Mutating a nanobody against a DUF2849 protein

The target is a DUF2849 domain-containing protein from Pedomonas.

Target sequence: MPQVMTAYDVPTGDVVYWRGDGWTRDVREAVAFDDATLAEAASTRDAVAQKVMDHYPIDVELKDGKPWPTRYREVVRASGPSVRLDLGKQAEL

Starting nanobody binder, numbered sequentially along the chain: EVQLVESGGGLVQPGGSLRLSCAASGRTNGRGWMGWFRQAPGKGRELVASIDWSDSDIYYPDSVEGRFTISRDNAKRMVYLQMNSLRAEDTAVYYCAAIERVRKILLRGYWGQGTQVTVSS

A model of the two together, with the target as the first chain:
């Protein structure tokens, strides 16, 4: 099962996802990986540099060729209220 | 497809040095994260050094900082681990590992076969 790395952006509290070279608020821009040990090691430097916390892997499926969480809790986190109010709850999935 | 082959392991006395090598082949873009892990008997794999192919991000955990140095030779597609001031607790199988972006949204992880390092008085 492919996975992506998720975390919280410390300055804003936003849910973010690892892009392989930084973090994004859009899970569909995340990079998927097949090895959680290597992904955790590789994302740790980006987590420190970009002030994110509590990064951990979550299972995804590919919907229209893009990552989407398979578990309801993570779907809610990806789709739920965001500090980006211009994109938040109104962007129903 | 990326293939990783480690070499340079062996038996060494405490205080000694070893240099591990990792030959990488099959890489398509030459960019990505590479690292060295070790696994002592009965323990999980522990990251001991990493380097980002973008030239600037090198990491060591406290247990080896100051004693181990990761480096690379892009022309030869080689990554090295110089291990100095070796201690008995450094005894482990050492693995080279890499992550490569194989598609825009996909990373694949690769591991070498491992090379044994034994530090014994």
């Amino acid at each position: 099962m492919p996975q992506v790395m998720t975390a919280y952006d410390v300055p804003t509290g936003d849910v973010v996802y690892w892009r392989g070279d930084g973090w994004t608020r859009d899970v569909r821009e995340a990079v998927a990986f097949d090895d959680a040990t290597l992904a955790e090691a590789a994302s740790t430097r980006d987590a420190v540099a970009q002030k994110v916390m509590d990064h951990y892997p979550i299972d995804v499926e590919l919907k229209d060729g893009k990552p989407w969480p398979t578990r309801y809790r993570e779907v809610v986190r990806a789709s739920g209220p965001s500090v980006r109010l211009d994109l938040g709850k109104q962007a129903e999935l | 497809e990326v293939q990783l082959v480690e070499s340079g392991g062996g038996l060494v006395q405490p205080g000694g040095s070893l240099r591990l090598s990792c030959a990488a082949s099959g890489r398509t873009n030459g960019r990505g994260w590479m690292g060295w892990f070790r696994q002592a008997p009965g323990k999980g794999r522990e990251l001991v050094a990493s380097i980002d192919w973008s030239d600037s991000d090198i990491y060591y955990p406290d247990s080896v900082e100051g004693r181990f140095t990761i480096s690379r030779d892009n022309a030869k597609r080689m990554v090295y681990l110089q291990m100095n001031s070796l201690r008995a607790e450094d005894t482990a199988v050492y693995y080279c590992a890499a992550i490569e972006r194989v598609r825009k949204i996909l990373l694949r992880g690769y591991w070498g076969q491992g090379t044994q390092v034994t530090v014994s008085s």

All structures and binding effects described here are computed, with none measured.

Does p.Trp33Tyr/p.Arg108Thr reduce predicted binding to the target? Yes, sharply, so the starting design stays. In the binder's CDR1 loop, Trp33 covers target helix residues Leu38, Ala41 and Ala42. Tyrosine instead meets target Arg45 and hydrogen-bonds to the Gly20 backbone. Binder Thr108 still touches target Asp34, so uncovering the hydrophobic helix face seems the likelier cost.

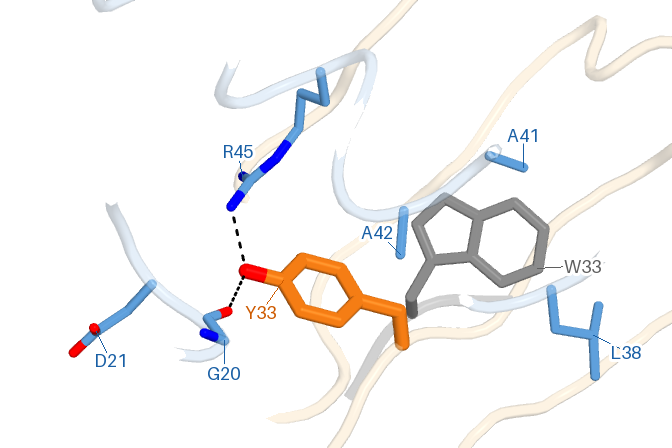
Binder p.Trp33Tyr, old side chain gray and new orange, with target Gly20, Leu38, Ala41, Ala42 and Arg45 in blue. Only one of the repeated predictions is pictured each time, with dashes for its possible hydrogen bonds; the text counts only contacts that most of the models share.

May I ask whether p.Tyr59Asp/p.Ile99Tyr is bad news for binding? Yes, the prediction is bad news. Binder position 59 only grazes the target either way. In CDR3, Tyr99 extends isoleucine's contact with target Leu38 to Phe33, Ala39 and Ala42 and hydrogen-bonds to the target backbone. However, binder Trp33 loses Leu38, perhaps crowded by the new ring.

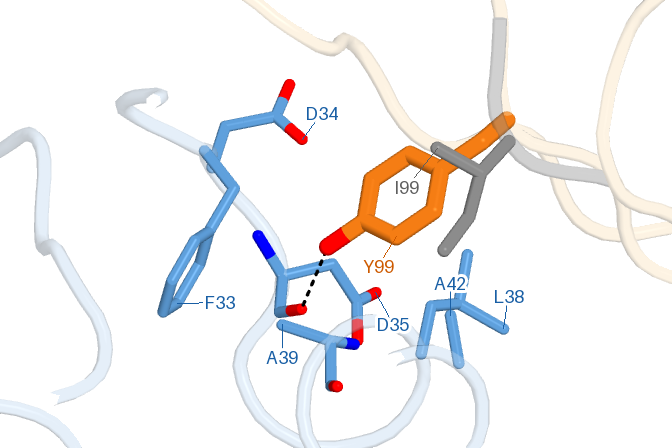
Binder p.Ile99Tyr with target Phe33, Asp35, Leu38, Ala39 and Ala42.

Does p.Leu107Lys/p.Arg108Lys make the association less stable? Yes, the modelled association weakens. Binder Leu107 rests against target Trp18, Val31 and Phe33. Lysine adds a backbone hydrogen bond to target Asp34 but loses Trp18, and its charge probably suits this nonpolar patch poorly. Binder position 108 stays against Asp34.

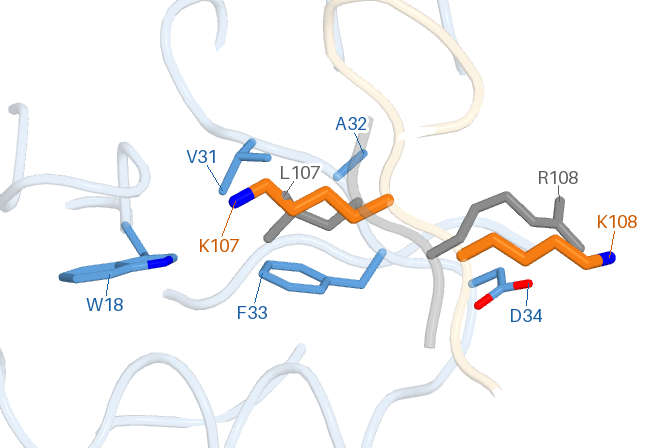
Binder p.Leu107Lys/p.Arg108Lys with target Trp18, Val31, Phe33 and Asp34.

Is p.Ile105Val/p.Leu107Val enhancing, neutral or detrimental for predicted affinity? Detrimental. Both binder positions keep their backbone hydrogen bonds to target Ala32, and Val105 picks up target Pro67. The shorter Val107 no longer reaches target Trp18, which may leave that patch underfilled.

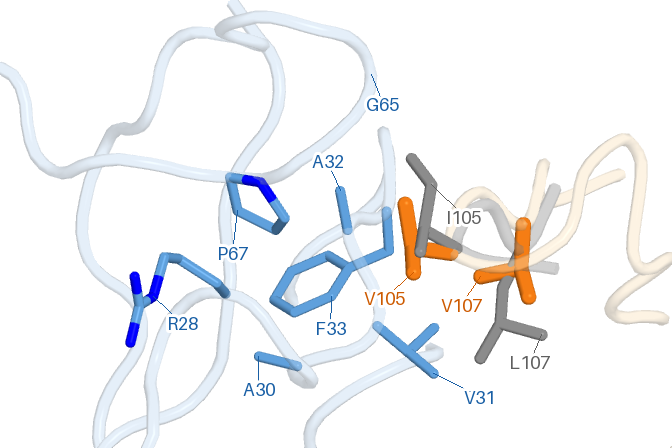
Binder p.Ile105Val/p.Leu107Val with target Val31, Ala32, Phe33 and Pro67.

Is the p.Ala97Tyr/p.Leu107Trp candidate preferred over the best design so far? No, it is predicted to bind far less well. Binder Trp107 retains leucine's partners and adds target Gly20, while Tyr97 stays on target Leu38. But binder Trp33 loses target Leu38 and Ala41 and meets Arg45, suggesting that the added bulk disturbs the fit along the helix.

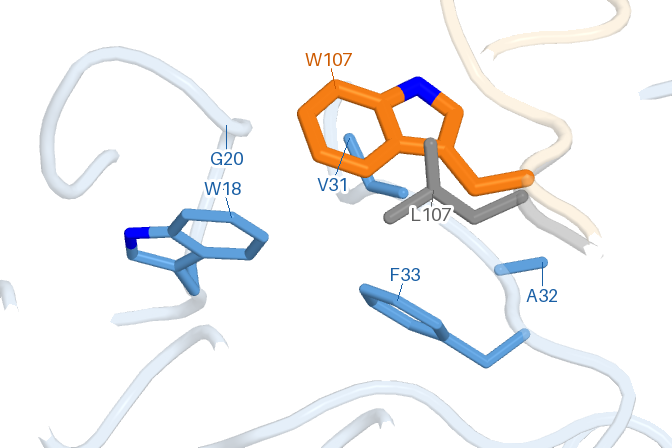
Binder p.Leu107Trp with target Trp18, Gly20, Val31 and Phe33.

If we introduce p.Arg101Tyr/p.Ile105Tyr, should we expect the binder to improve? No, expect a steep decline. Binder Tyr101 leans on target Val31, which arginine only brushes, and Tyr105 reaches target Glu29 and Lys66. Meanwhile binder Trp33 loses target Leu38. That may contribute, though the contacts do not explain so large a drop.

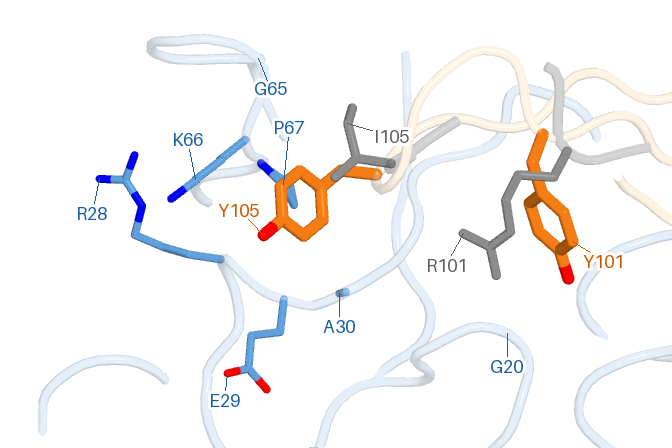
Binder p.Arg101Tyr/p.Ile105Tyr with target Gly20, Glu29 and Lys66.

Does p.Gly109Ala/p.Tyr110Phe reduce binding to the target? Yes, computed binding falls. The backbone of binder Gly109 hydrogen-bonds to target Asp34, whereas alanine loses that bond and presses against Asp35 and Leu38. Binder position 110 hardly meets the target with either ring, so the added methyl group is the likelier problem.

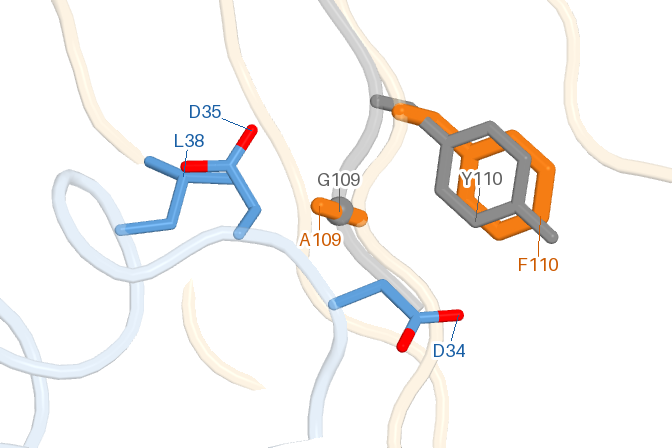
Binder p.Gly109Ala/p.Tyr110Phe with target Asp34, Asp35 and Leu38.

Is p.Ile99Met/p.Leu106Phe bad news for binding? No, the prediction is good news, and this becomes the best design so far. The binder's flexible Met99 keeps target Leu38 and adds Ala39. Where leucine touches only target Ala32, the Phe106 ring also spans Phe33 and Asp34, and binder Leu107 gains a backbone hydrogen bond to Asp34. Either mutation may help seat CDR3 more snugly.

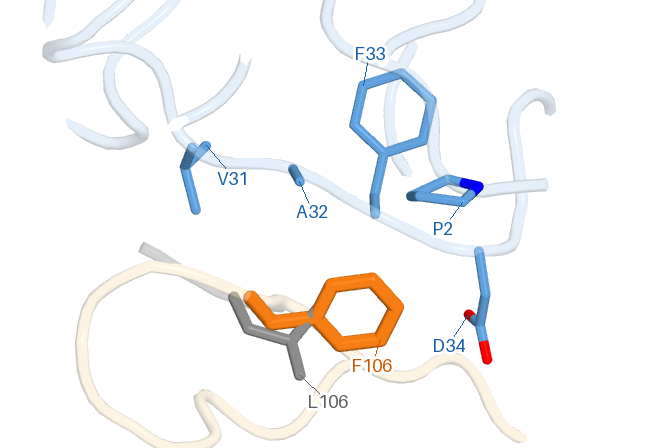
Binder p.Leu106Phe with target Ala32, Phe33 and Asp34.

Does adding p.Ile105Tyr/p.Arg108Lys make the association less stable? No, it is predicted to become more stable, and both mutations join the best design so far. Binder Tyr105 keeps the backbone bond to target Ala32 and lays its ring against Glu29, Lys66 and Pro67. Binder Lys108 forms a salt bridge with target Asp34, which arginine now scarcely reaches. Each mutation also appears in an earlier losing candidate, so the accompanying changes seem to matter.

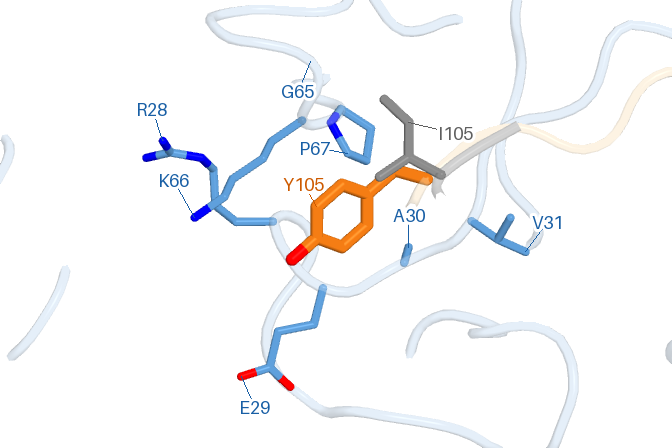
Binder p.Ile105Tyr with target Glu29, Lys66 and Pro67.

Is the computed effect of p.Asp52Val/p.Leu107Arg on affinity enhancing, neutral or detrimental? Detrimental. In the binder's CDR2, valine removes Asp52's salt bridge to target Arg45. Binder Arg107 retains the backbone bonds but loses target Trp18. Removing a paired charge and placing another on a nonpolar patch could both hurt.

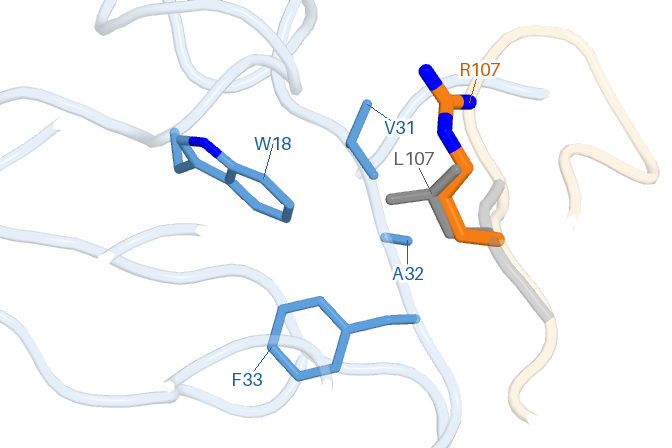
Binder p.Leu107Arg with target Trp18, Val31, Ala32 and Phe33.

Is p.Gly32Asp/p.Leu107Arg preferred for engaging the target? No, the best design so far has better predicted binding. Binder position 32 makes no lasting contact either way. Arg107 again gives up target Trp18, while binder Trp33 and Phe37 lose target Leu38 and Thr37, respectively. The repeated decline casts suspicion on arginine without isolating it.

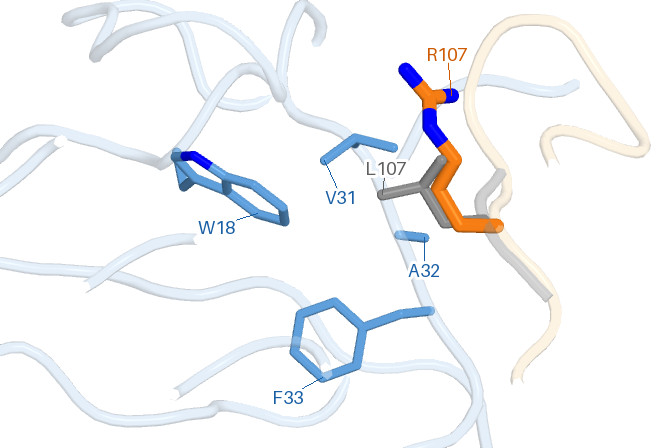
Binder p.Leu107Arg with target Trp18, Val31 and Phe33.

Should we expect p.Trp33Val/p.Tyr105Trp to improve the binder? No, expect a decline. Binder Val33 abandons target Leu38, Ala41 and Ala42, presumably being too small to cover them. Binder Trp105 trades target Glu29, Lys66 and Pro67 for Leu62, so either mutation could be responsible.

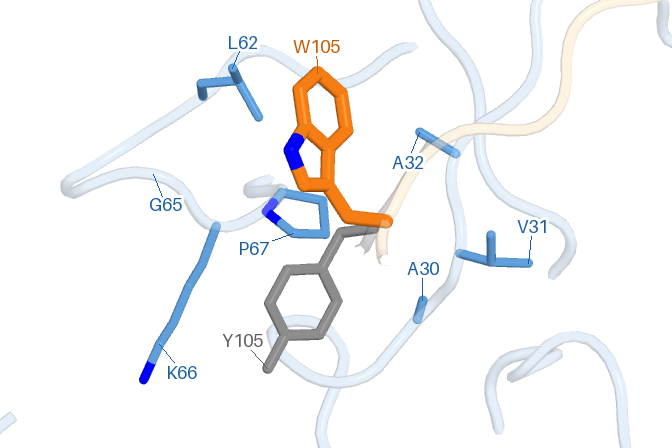
Binder p.Tyr105Trp with target Ala32, Leu62, Lys66 and Pro67.

Does p.Asp52Gln/p.Gly109Leu reduce binding to the target? Yes, predicted binding drops greatly. No reliable bound arrangement emerges, so the new contacts are unknown. Glutamine lacks the charge that pairs binder Asp52 with target Arg45, and leucine may not fit where binder Gly109 approaches target Asp34.

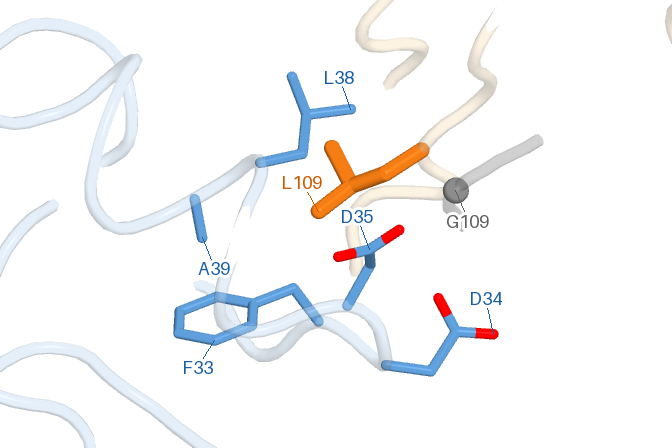
Binder p.Gly109Leu with target Asp34, Asp35 and Leu38.

May I ask whether p.Trp53Gly/p.Met99Ala is bad news for binding? No, the prediction is neither good nor bad, and the mutations are not kept. Binder position 53 has no steady partner either way. Ala99 gives up target Leu38 and Ala39, and binder Leu107 loses target Trp18. New contacts elsewhere, including binder Tyr59 against target Thr44 and Arg45, may compensate.

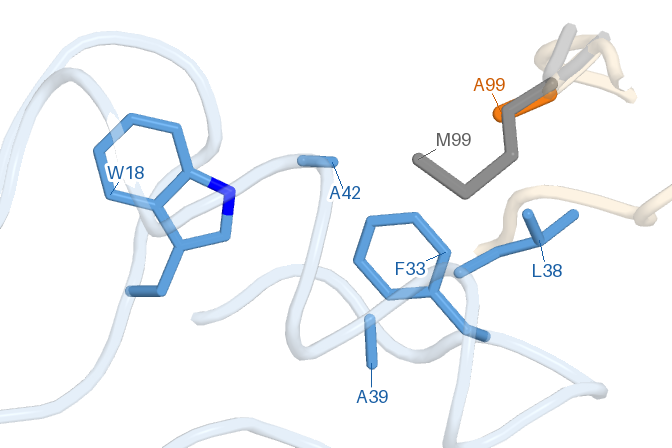
Binder p.Met99Ala with target Phe33, Leu38 and Ala39.

Does p.Arg103Tyr/p.Lys108Arg make the association less stable? No, modelled stability is about the same, and the best design so far stands. Unlike the arginine it replaces, binder Tyr103 engages target Gly65, hydrogen-bonding to its backbone. Binder Arg108 touches target Asp34 without lysine's salt bridge. The gain and loss may cancel, or both may be small.

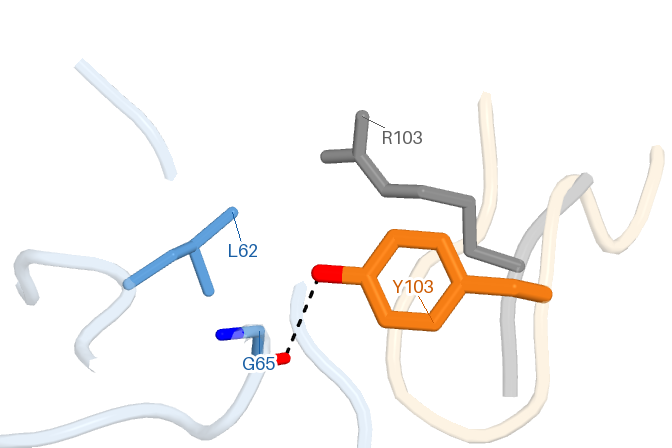
Binder p.Arg103Tyr with target Leu62 and Gly65.

Is p.Tyr105Glu/p.Leu107Phe enhancing, neutral or detrimental for predicted affinity? Strongly detrimental. Binder Glu105 keeps its backbone bond but sheds the ring's contacts with target Glu29, Lys66 and Pro67, and Glu29 may repel it. Binder Phe107, although hydrophobic, loses target Trp18, hinting that shape matters here too.

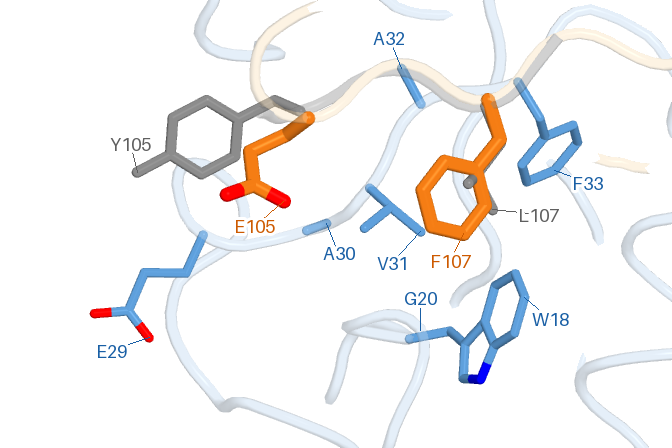
Binder p.Tyr105Glu/p.Leu107Phe with target Trp18, Glu29, Val31 and Ala32.

Is the p.Asp57Tyr/p.Phe106Ile candidate preferred over the best design so far? No, its computed binding is weaker. Binder Tyr57 still touches target Arg45 but cannot form aspartate's salt bridge. Binder Ile106 leaves target Ala32, Phe33 and Asp34 for Leu62, and neighboring Leu107 loses its backbone bond to Asp34. Both charge pairing and backbone pairing appear to suffer.

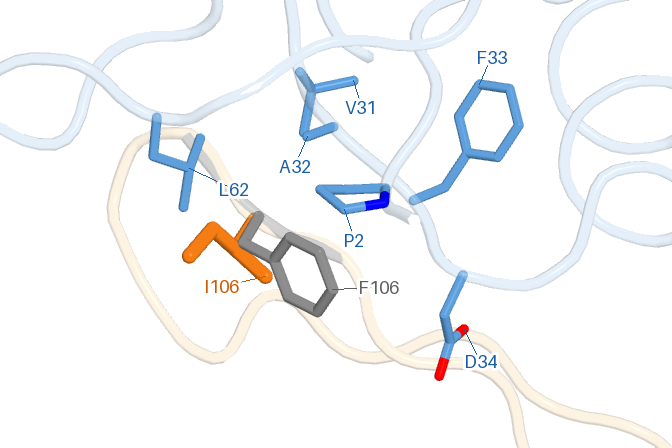
Binder p.Phe106Ile with target Ala32, Phe33, Asp34 and Leu62.

If we introduce p.Tyr105Trp/p.Gly109Glu, should we expect improvement? No, expect a large decline. The binder cannot be placed on the target with confidence, so any explanation is tentative. Glutamate at binder position 109 would bring bulk and negative charge beside target Asp34, glycine's hydrogen-bond partner, while Trp105 may forfeit tyrosine's contacts.

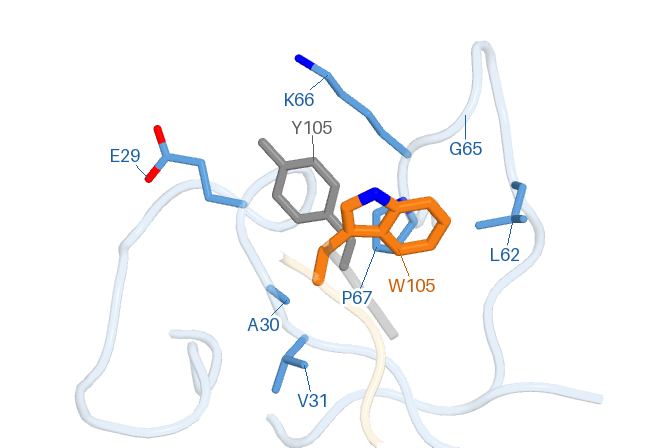
Binder p.Tyr105Trp with target Glu29, Leu62, Lys66 and Pro67.

Does p.Phe106Leu/p.Leu107Phe reduce binding to the target? Yes, by a wide predicted margin. Binder Leu106 retains only target Ala32. Binder Phe107 exchanges target Trp18 for Phe33 and loses the backbone bond to Asp34, while binder Trp33 slips off target Leu38. The mutations merely swap neighbors, suggesting that ring placement matters beyond overall hydrophobicity.

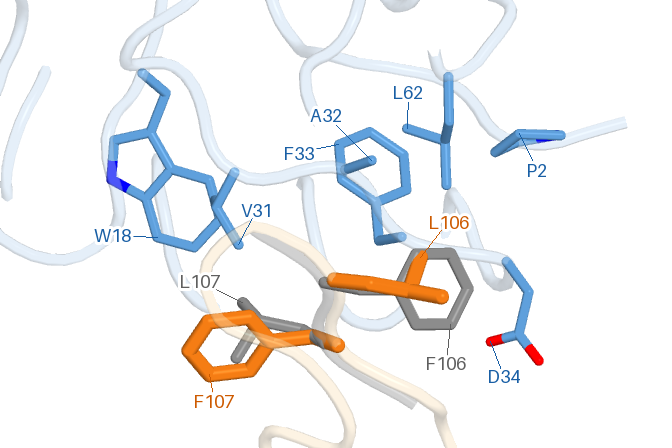
Binder p.Phe106Leu/p.Leu107Phe with target Trp18, Ala32, Phe33 and Asp34.

The best design overall carries p.Ile99Met/p.Ile105Tyr/p.Leu106Phe/p.Arg108Lys and is predicted to bind better than the starting nanobody.

Final sequence: EVQLVESGGGLVQPGGSLRLSCAASGRTNGRGWMGWFRQAPGKGRELVASIDWSDSDIYYPDSVEGRFTISRDNAKRMVYLQMNSLRAEDTAVYYCAAMERVRKYFLKGYWGQGTQVTVSS

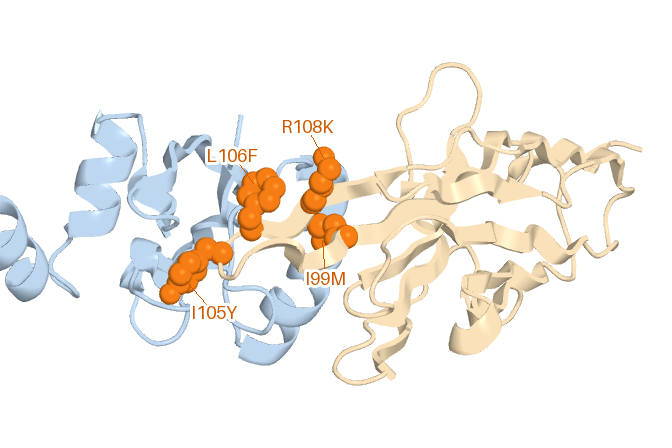
The whole final complex, target pale blue and binder pale orange, with side chains that differ from the start as orange spheres.

The predictions favor a binder whose CDR3 backbone, at positions 105, 107 and 109, hydrogen-bonds along target Ala32 to Asp34. The favored side chains are tyrosine at 105 against target Glu29, Lys66 and Pro67, phenylalanine at 106 across target Ala32 to Asp34, and leucine at 107 against target Trp18 and Val31. Lysine at 108 pairs with target Asp34, although arginine appears tolerable. These preferences are inferred from paired mutations.

Along the target helix, the predictions favor hydrophobic cover around Leu38 from binder Trp33, Ala97 and Met99, together with framework residues Phe37 and Trp111, though methionine seems dispensable. They also favor negative charge facing target Arg45, supplied by binder Asp52, Asp55 and Asp57.

The binder changes to avoid, on these predictions, are shrinking Trp33, removing the charge at 52 or 57, giving Gly109 a side chain, and replacing Leu107 with a charged, shorter or aromatic residue. Added bulk deserves caution whenever its new contacts come with Trp33 leaving target Leu38.